A phenylalanine in a loop, with a histidine and several acidic residues nearby, marks this site on the bacterial DNA mismatch repair protein MutS. All structures and binding outcomes here come from computation, not measurement.

Target sequence: MNDRDFEPANPPEEEESLSEPIELPLEDVLDLHAFSPKEVRDLVEDYLQQAYEAGFTQVRIIHGKGKGVQRAMVHAVLAKSPYVRAVETAPVDWGGWGATVVYLKGRGEEK

Starting binder: QPIIIFRAREDDPELREKILEIVRNAESMSIEEMAERQRELKKRFPGSPEVMALMFFISYVRRRRQQ

A model of the two together, with the target as the first chain:
Amino acid sequence: MNDRDFEPANPPEEEESLSEPIELPLEDVLDLHAFSPKEVRDLVEDYLQQAYEAGFTQVRIIHGKGKGVQRAMVHAVLAKSPYVRAVETAPVDWGGWGATVVYLKGRGEEK
Amino acid sequence: QPIIIFRAREDDPELREKILEIVRNAESMSIEEMAERQRELKKRFPGSPEVMALMFFISYVRRRRQQ
């Protein structure tokens, strides 16, 4: 019997699949320290959507105590977001006005 | 605090590799360096959900370094 279908394939080392999803952590806390005020609007908008879709009901956004520019930008986004139920200043032991607690709507609550 | 793995798909092999380079080398980068690299990717690939998700990753890394 001539085994012509058995090739000693030197199987190419299977490369890692280039189409695999990139897995990145998503927390119920977003720290804006590394980002400028110009970046905050898009970042916070996308974060709120992803957190809502992930089923978080409460998140915290850390914007810092400084001159209040990032805080003002964050609050402007939160006021217009369809995902937000309520907003509070964080407890004092976390710097209070350096962070904002956001309560999200539940999935299906929007009509 | 709960952590959920965000899964992003990327069809552009160049962009995918540049994102993975940041993620794989995060331990050897400062937070500021990671943020600068993410900004460069955002200029080249505006509107990419994966490039935006790097900002979540940078937040995550910074928080872990501050435990």

The 67-residue minibinder is the first baseline. Its strand pairs with the target's Ile22 to Leu26, its first helix covers Ile22, and its second approaches the target's Ala34 and Glu39. Its third helix lies across the target's Asp31, Phe35 and Tyr47. Mutations are always in the binder.

With isoleucine in place of Leu54 and leucine in place of Ser59, predicted affinity falls. Position 54, on the third helix, only grazes the target either way. Leu59 reaches the target's Phe35 but lacks the hydroxyl that bonded to the Asp31 backbone. The binder's Arg39 also loses its salt bridge to Glu39, so lost polar contacts may be the cost.

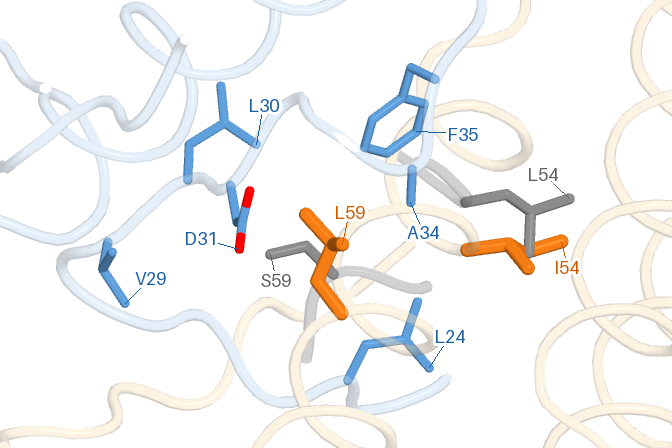
Leu59 and Ile54 with the target's Leu24, Asp31 and Phe35, with old side chains gray, new ones orange and target residues blue. In every panel, a dashed line is a polar contact in that particular model; the description keeps to bonds found in a majority of the models.

Serine in place of Ala8, valine in place of Ile19 and tyrosine in place of Phe56 leave predicted affinity about level. The pose shifts, and positions 8 and 19 release the target's Ile22. Tyr56 hydrogen-bonds to the target's Asp46 and the Tyr47 backbone, perhaps compensating. The baseline stays.

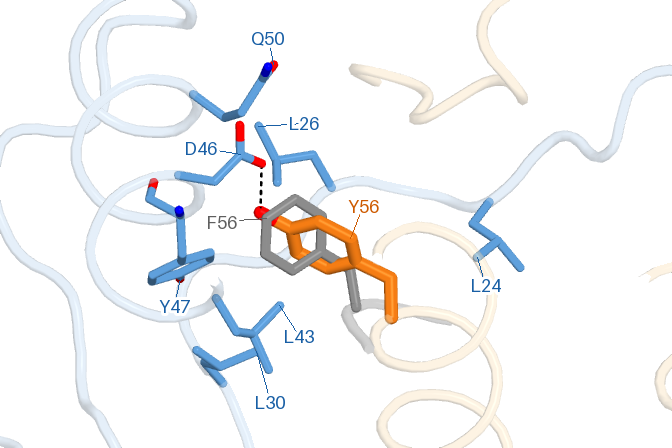
Tyrosine in place of Phe56, with the target's Leu43, Asp46 and Tyr47.

The next variant has tyrosine in place of Arg7, phenylalanine in place of Ala8, isoleucine in place of Phe56 and tyrosine in place of Arg62. Predicted affinity rises, and it becomes the baseline. In the loop after the strand, Tyr7 trades a salt bridge with the target's Glu23 for packing on Pro21, while Phe8 covers Ile22. Ile56 keeps only the target's Asp46 and Tyr47, and Tyr62 rests on Asp31 and His33 without arginine's salt bridge. The strand pairing also slides, so no single mutation can take the credit.

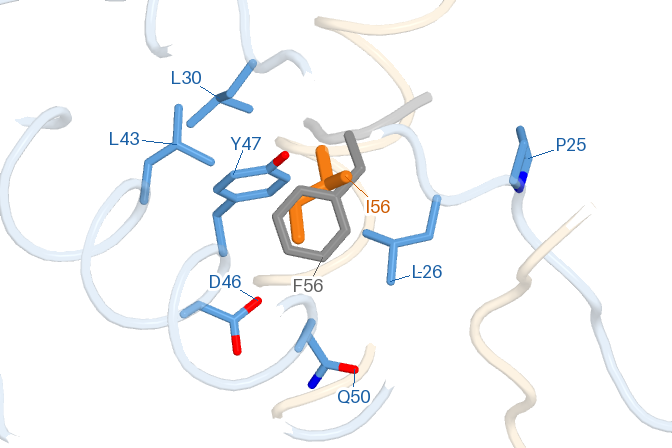
Isoleucine in place of Phe56, with the target's Leu43, Asp46 and Tyr47.

Valine in place of Ala35 and leucine in place of Met52 are together expected to help, and both are carried forward. On the second helix, alanine barely reached the target's Ala34, whereas valine meets Phe35. On the third, Leu52 touches the target's Asp46 as well as Asp42. Both plausibly improve the nonpolar fit.

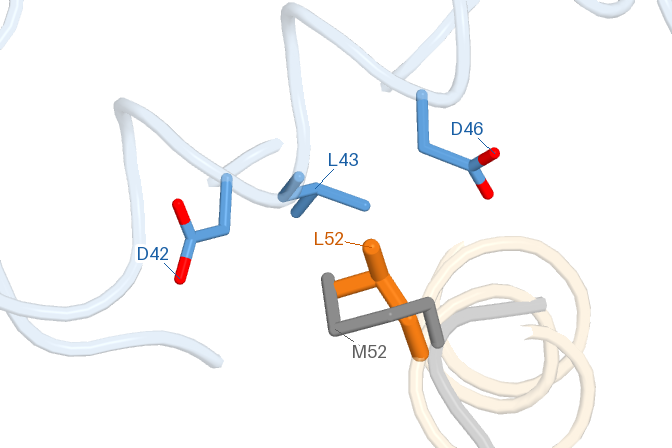
Leucine in place of Met52, with the target's Asp42, Leu43 and Asp46.

Predicted affinity falls sharply with threonine in place of Ile19, tryptophan in place of Leu52 and phenylalanine in place of Ile56. Thr19 all but loses the target's Ile22. Trp52 exchanges the target's Asp42 for Gln50, which Phe56 also touches. Although Phe56 reaches more of the target than isoleucine does, rings one helical turn apart may crowd each other.

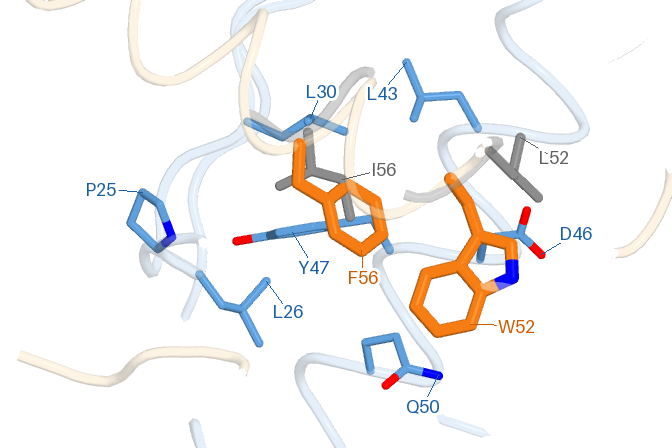
Trp52 and Phe56 with the target's Leu43, Asp46, Tyr47 and Gln50.

Tryptophan in place of Gln1, histidine in place of Lys42 and phenylalanine in place of Leu52 are expected to hurt badly. Position 1 has no stable partner before or after, and Phe52 keeps leucine's partners. The clearest loss is the salt bridge from the second helix to the target's Asp42, which a mostly uncharged histidine does not maintain.

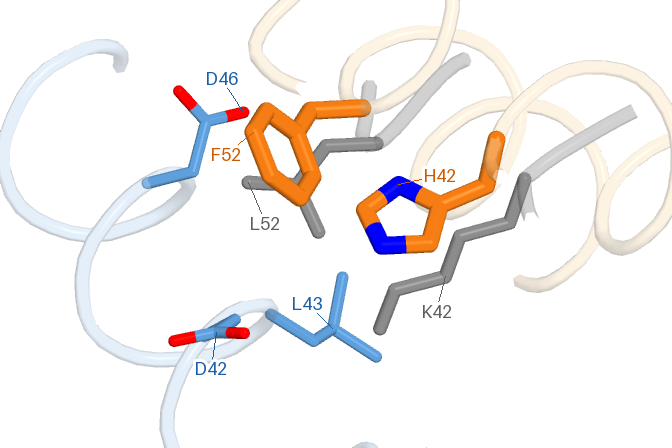
Phe52 and His42 with the target's Asp42, Leu43 and Asp46.

With arginine in place of both Leu20 and Tyr62, predicted affinity falls. Arg20 still touches the target's Ile22, but brings a charge to a nonpolar contact. Arg62 regains its salt bridge to the target's Asp31, which does not rescue the pair.

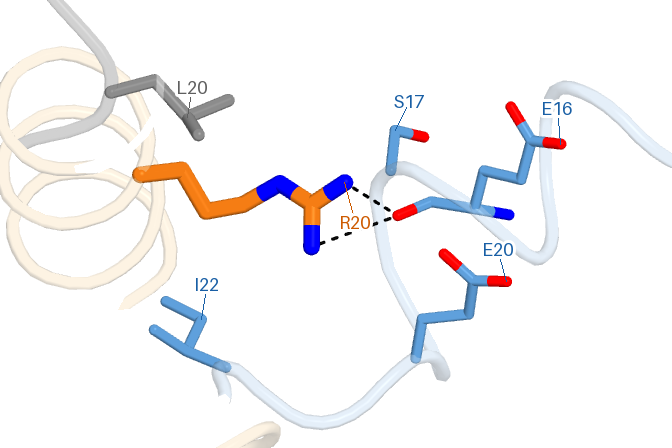
Arginine in place of Leu20, with the target's Glu20 and Ile22.

Another variant carries methionine in place of Pro2, phenylalanine in place of Val23, histidine in place of Arg39 and glycine in place of Lys42. Predicted affinity falls steeply. Met2 adds packing on the target's Ala54, and Phe23 moves from the target's Leu24 to Ile22. The likelier damage lies on the second helix, where the salt bridge to the target's Glu39 becomes a hydrogen bond and the one to Asp42 vanishes.

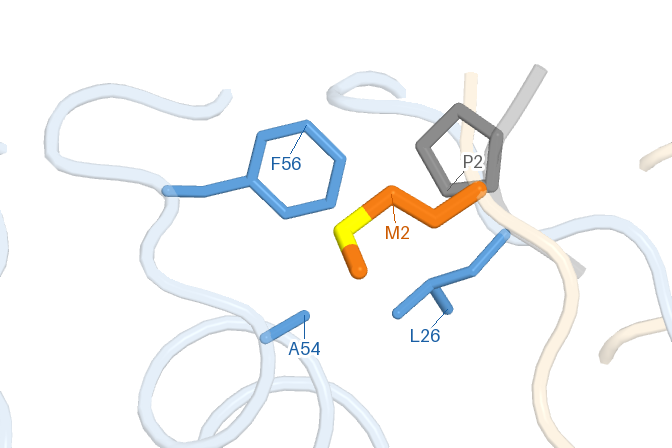
Methionine in place of Pro2, with the target's Leu26, Ala54 and Phe56.

Glutamate in place of Gln1 and valine in place of Ile19 are expected to hurt. The previously unengaged terminus now puts a negative charge near the target's Asp28, and the shorter Val19 scarcely reaches Ile22. Since Val19 also appears in the level variant, repulsion may be what matters here.

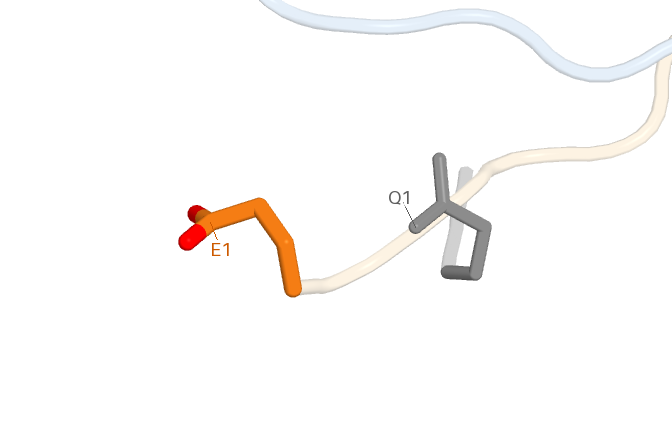
Glutamate in place of Gln1, with the old binder laid onto the new pose and no target residue near enough to draw.

Predicted affinity also falls with tryptophan in place of both Gln1 and Phe8. Trp1 finds the target's Phe56. Trp8 stays on Ile22, exchanging a hydrogen bond to the target's Ser19 backbone for one to the Glu20 backbone, while the binder's Ile5 leaves Glu23. These contacts offer no clear explanation.

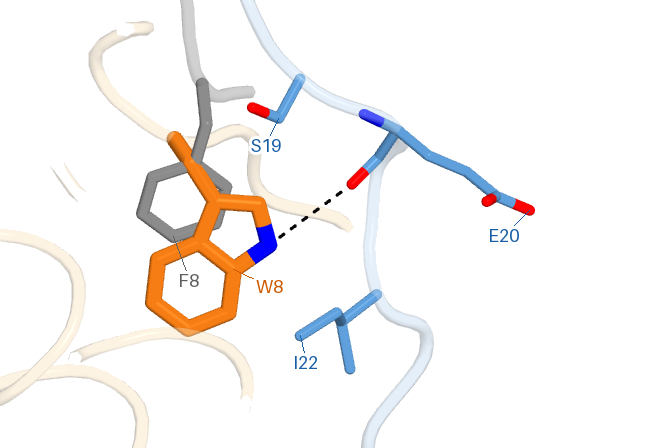
Tryptophan in place of Phe8, with the target's Ser19, Glu20 and Ile22.

Valine in place of Ile56 with lysine in place of Phe57 is expected to hurt greatly. Val56 keeps the target's Tyr47 but loses Asp46. Phe57 covered the target's Leu24 and Pro25, whereas lysine touches only Leu24 and brings a charge to a hydrophobic patch, probably a poor exchange.

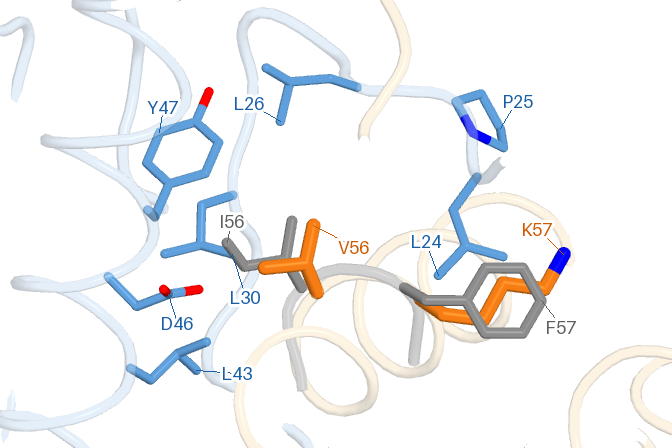
Val56 and Lys57 with the target's Leu24, Pro25, Asp46 and Tyr47.

With glycine in place of Ile4, proline in place of Ile5, methionine in place of Val35 and arginine in place of Tyr62, predicted affinity falls sharply. No reliable pose emerges, so new contacts cannot be read. Ile4 bonded to the target's Leu24 backbone and Ile5 lay against Glu23. Flexible glycine and proline, which lacks an amide hydrogen, plausibly disrupt this strand.

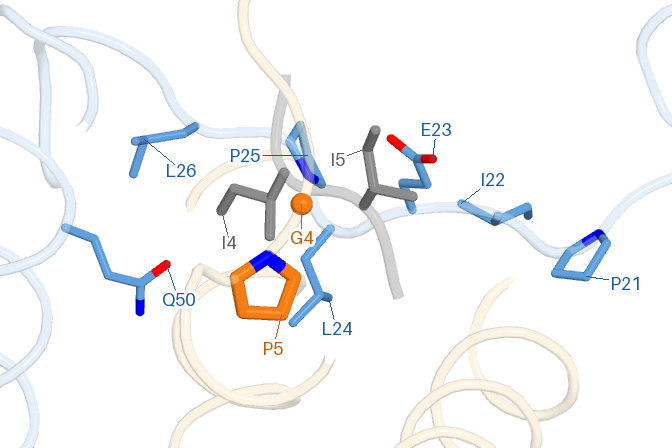
Gly4 and Pro5 with the target's Glu23, Leu24 and Leu26.

Phenylalanine in place of Val35 and serine in place of Tyr62 bring a large fall in predicted affinity. The new ring touches the target's Ala34 as well as Phe35. Serine, however, leaves the target's Asp31 and hardly reaches His33, suggesting that it is too small to cover this loop.

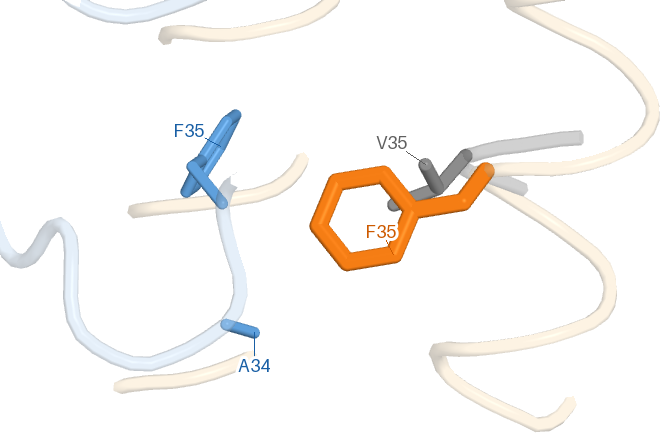
Phenylalanine in place of Val35, with the target's Ala34 and Phe35.

Tyrosine in place of Arg9 and methionine in place of Tyr62 are expected to hurt severely. Loop position 9 goes from marginal contact to none that lasts. Met62 keeps the target's Asp31 but swaps His33 for Ala34, and packing thins elsewhere. A flat ring may suit the histidine better than a flexible chain does.

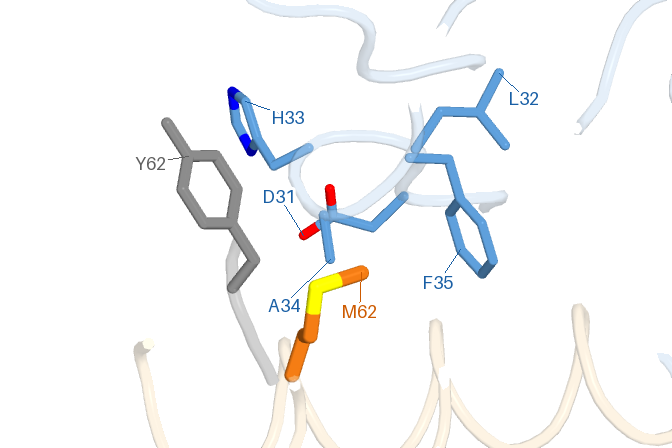
Methionine in place of Tyr62, with the target's Asp31, His33 and Ala34.

Predicted affinity falls far with valine in place of Arg16 and lysine in place of Arg39. From the first helix, Arg16 lay on the target's Ser19 and bonded to the Glu20 backbone, whereas valine only brushes Ile22. Lys39 keeps the charge but loses the salt bridge to the target's Glu39. Reach probably matters at both positions.

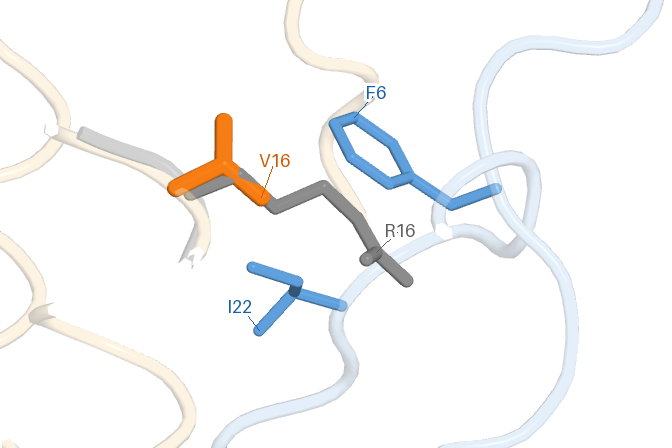
Valine in place of Arg16, with the old binder laid onto the new pose and the target's Phe6 and Ile22 drawn.

On the third helix, phenylalanine in place of Tyr60, valine in place of Tyr62 and lysine in place of Arg63 are expected to hurt. Phe60 leaves the target's Pro25 for Leu26 and Tyr47, and Val62 loses His33. Lys63 escapes the like charge of the target's Arg60 but gives up Asp31 and a salt bridge to Glu27. The losses apparently outweigh the gains.

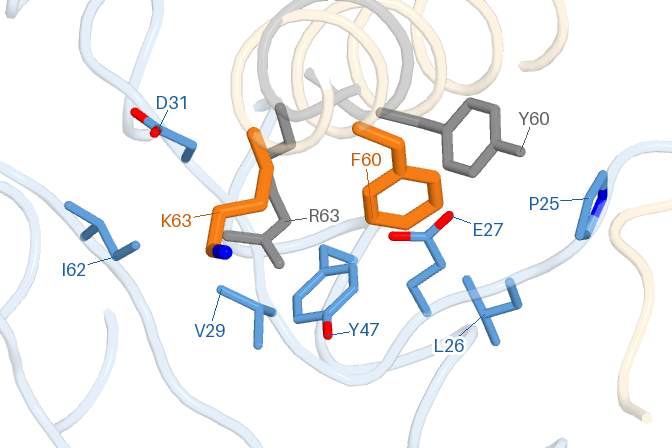
Lys63 and Phe60 with the target's Glu27, Val29, Asp31 and Tyr47.

With isoleucine in place of Phe6, tyrosine in place of Arg16 and histidine in place of Arg63, predicted affinity rises, giving a new baseline. Ile6 preserves the strand's contacts with the target's Ile22 and Leu24. Tyr16 keeps the bond to the target's Glu20 backbone and adds packing on Ile22. His63 forfeits the Glu27 salt bridge but hydrogen-bonds to the target's Asp31, probably with less repulsion from Arg60.

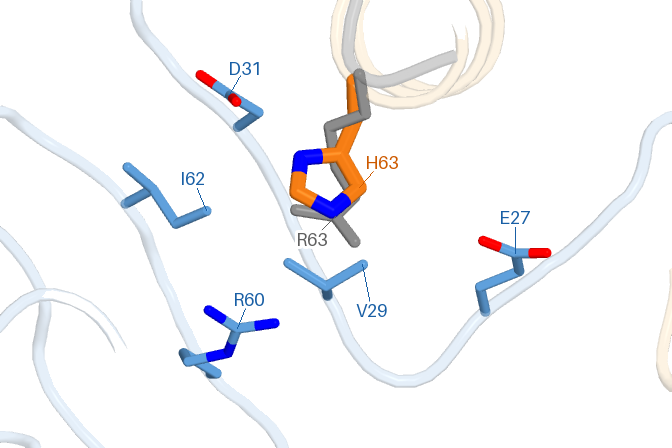
Histidine in place of Arg63, with the target's Glu27, Asp31 and Arg60.

With phenylalanine in place of Ile6, tryptophan in place of Tyr7 and valine in place of Ile56, predicted affinity falls. Trp7 and Val56 retain the target's Pro21 and Tyr47, respectively. Phe6 keeps its backbone bond but stops packing on the target's Ile22, as does the binder's Val23. Although Phe8 gains that contact, the strand may fit less snugly.

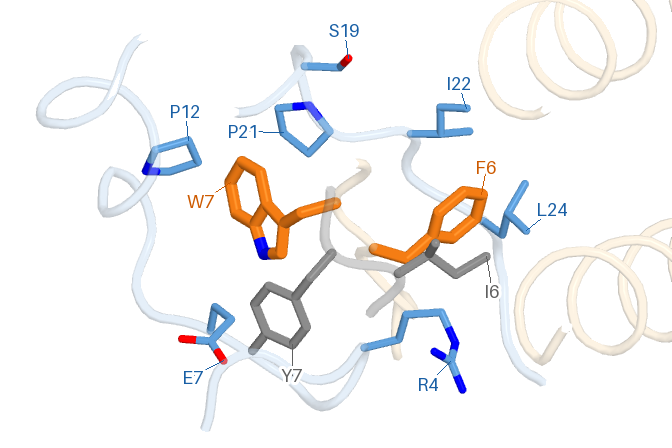
Phe6 and Trp7 with the target's Pro21, Ile22 and Leu24.

The best design is therefore the baseline with Ile6, Tyr16 and His63, which also inherits Tyr7, Phe8, Val35, Leu52, Ile56 and Tyr62. Its interface is confidently modelled, and its predicted affinity is far above the starting binder's.

Final binder: QPIIIIYFREDDPELYEKILEIVRNAESMSIEEMVERQRELKKRFPGSPEVLALMIFISYVYHRRQQ

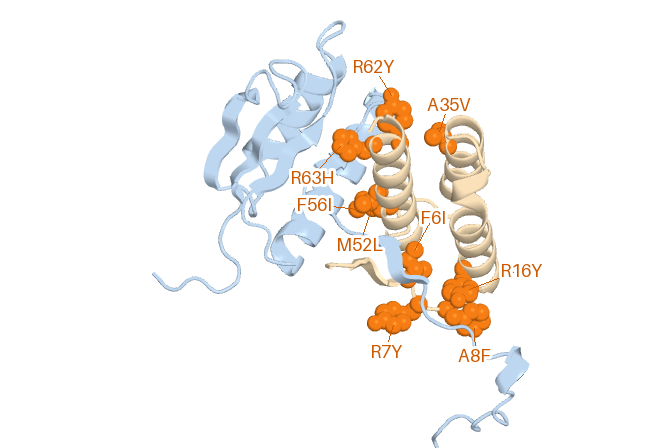
The final complex, with the target pale blue, the binder pale orange and side chains that differ from the start as orange spheres.

Because mutations always come in groups, preferences at single positions remain inferences. The predictions favor an intact binder strand along the target's Ile22 to Leu26, with isoleucines at positions 4 to 6. They favor hydrophobic cover for the target's Ile22, Leu24 and Pro25 from binder positions 19, 20, 23 and 57, and a long hydrogen-bond donor at 16. Aliphatic side chains suit binder positions 52 and 56 against the target's acidic helix, while Met55 and Ile58 cover Phe35.

Around the target's Asp31 and His33, the favored binder residues are Ser59, Tyr62 and His63. Arg39 should face the target's Glu39, and Lys42 is worth keeping, although its salt bridge is absent from the final model. The predictions argue against glycine or proline within the strand, charges on the hydrophobic patch, large rings at 52, small side chains at 62 and an acid near the target's Asp28.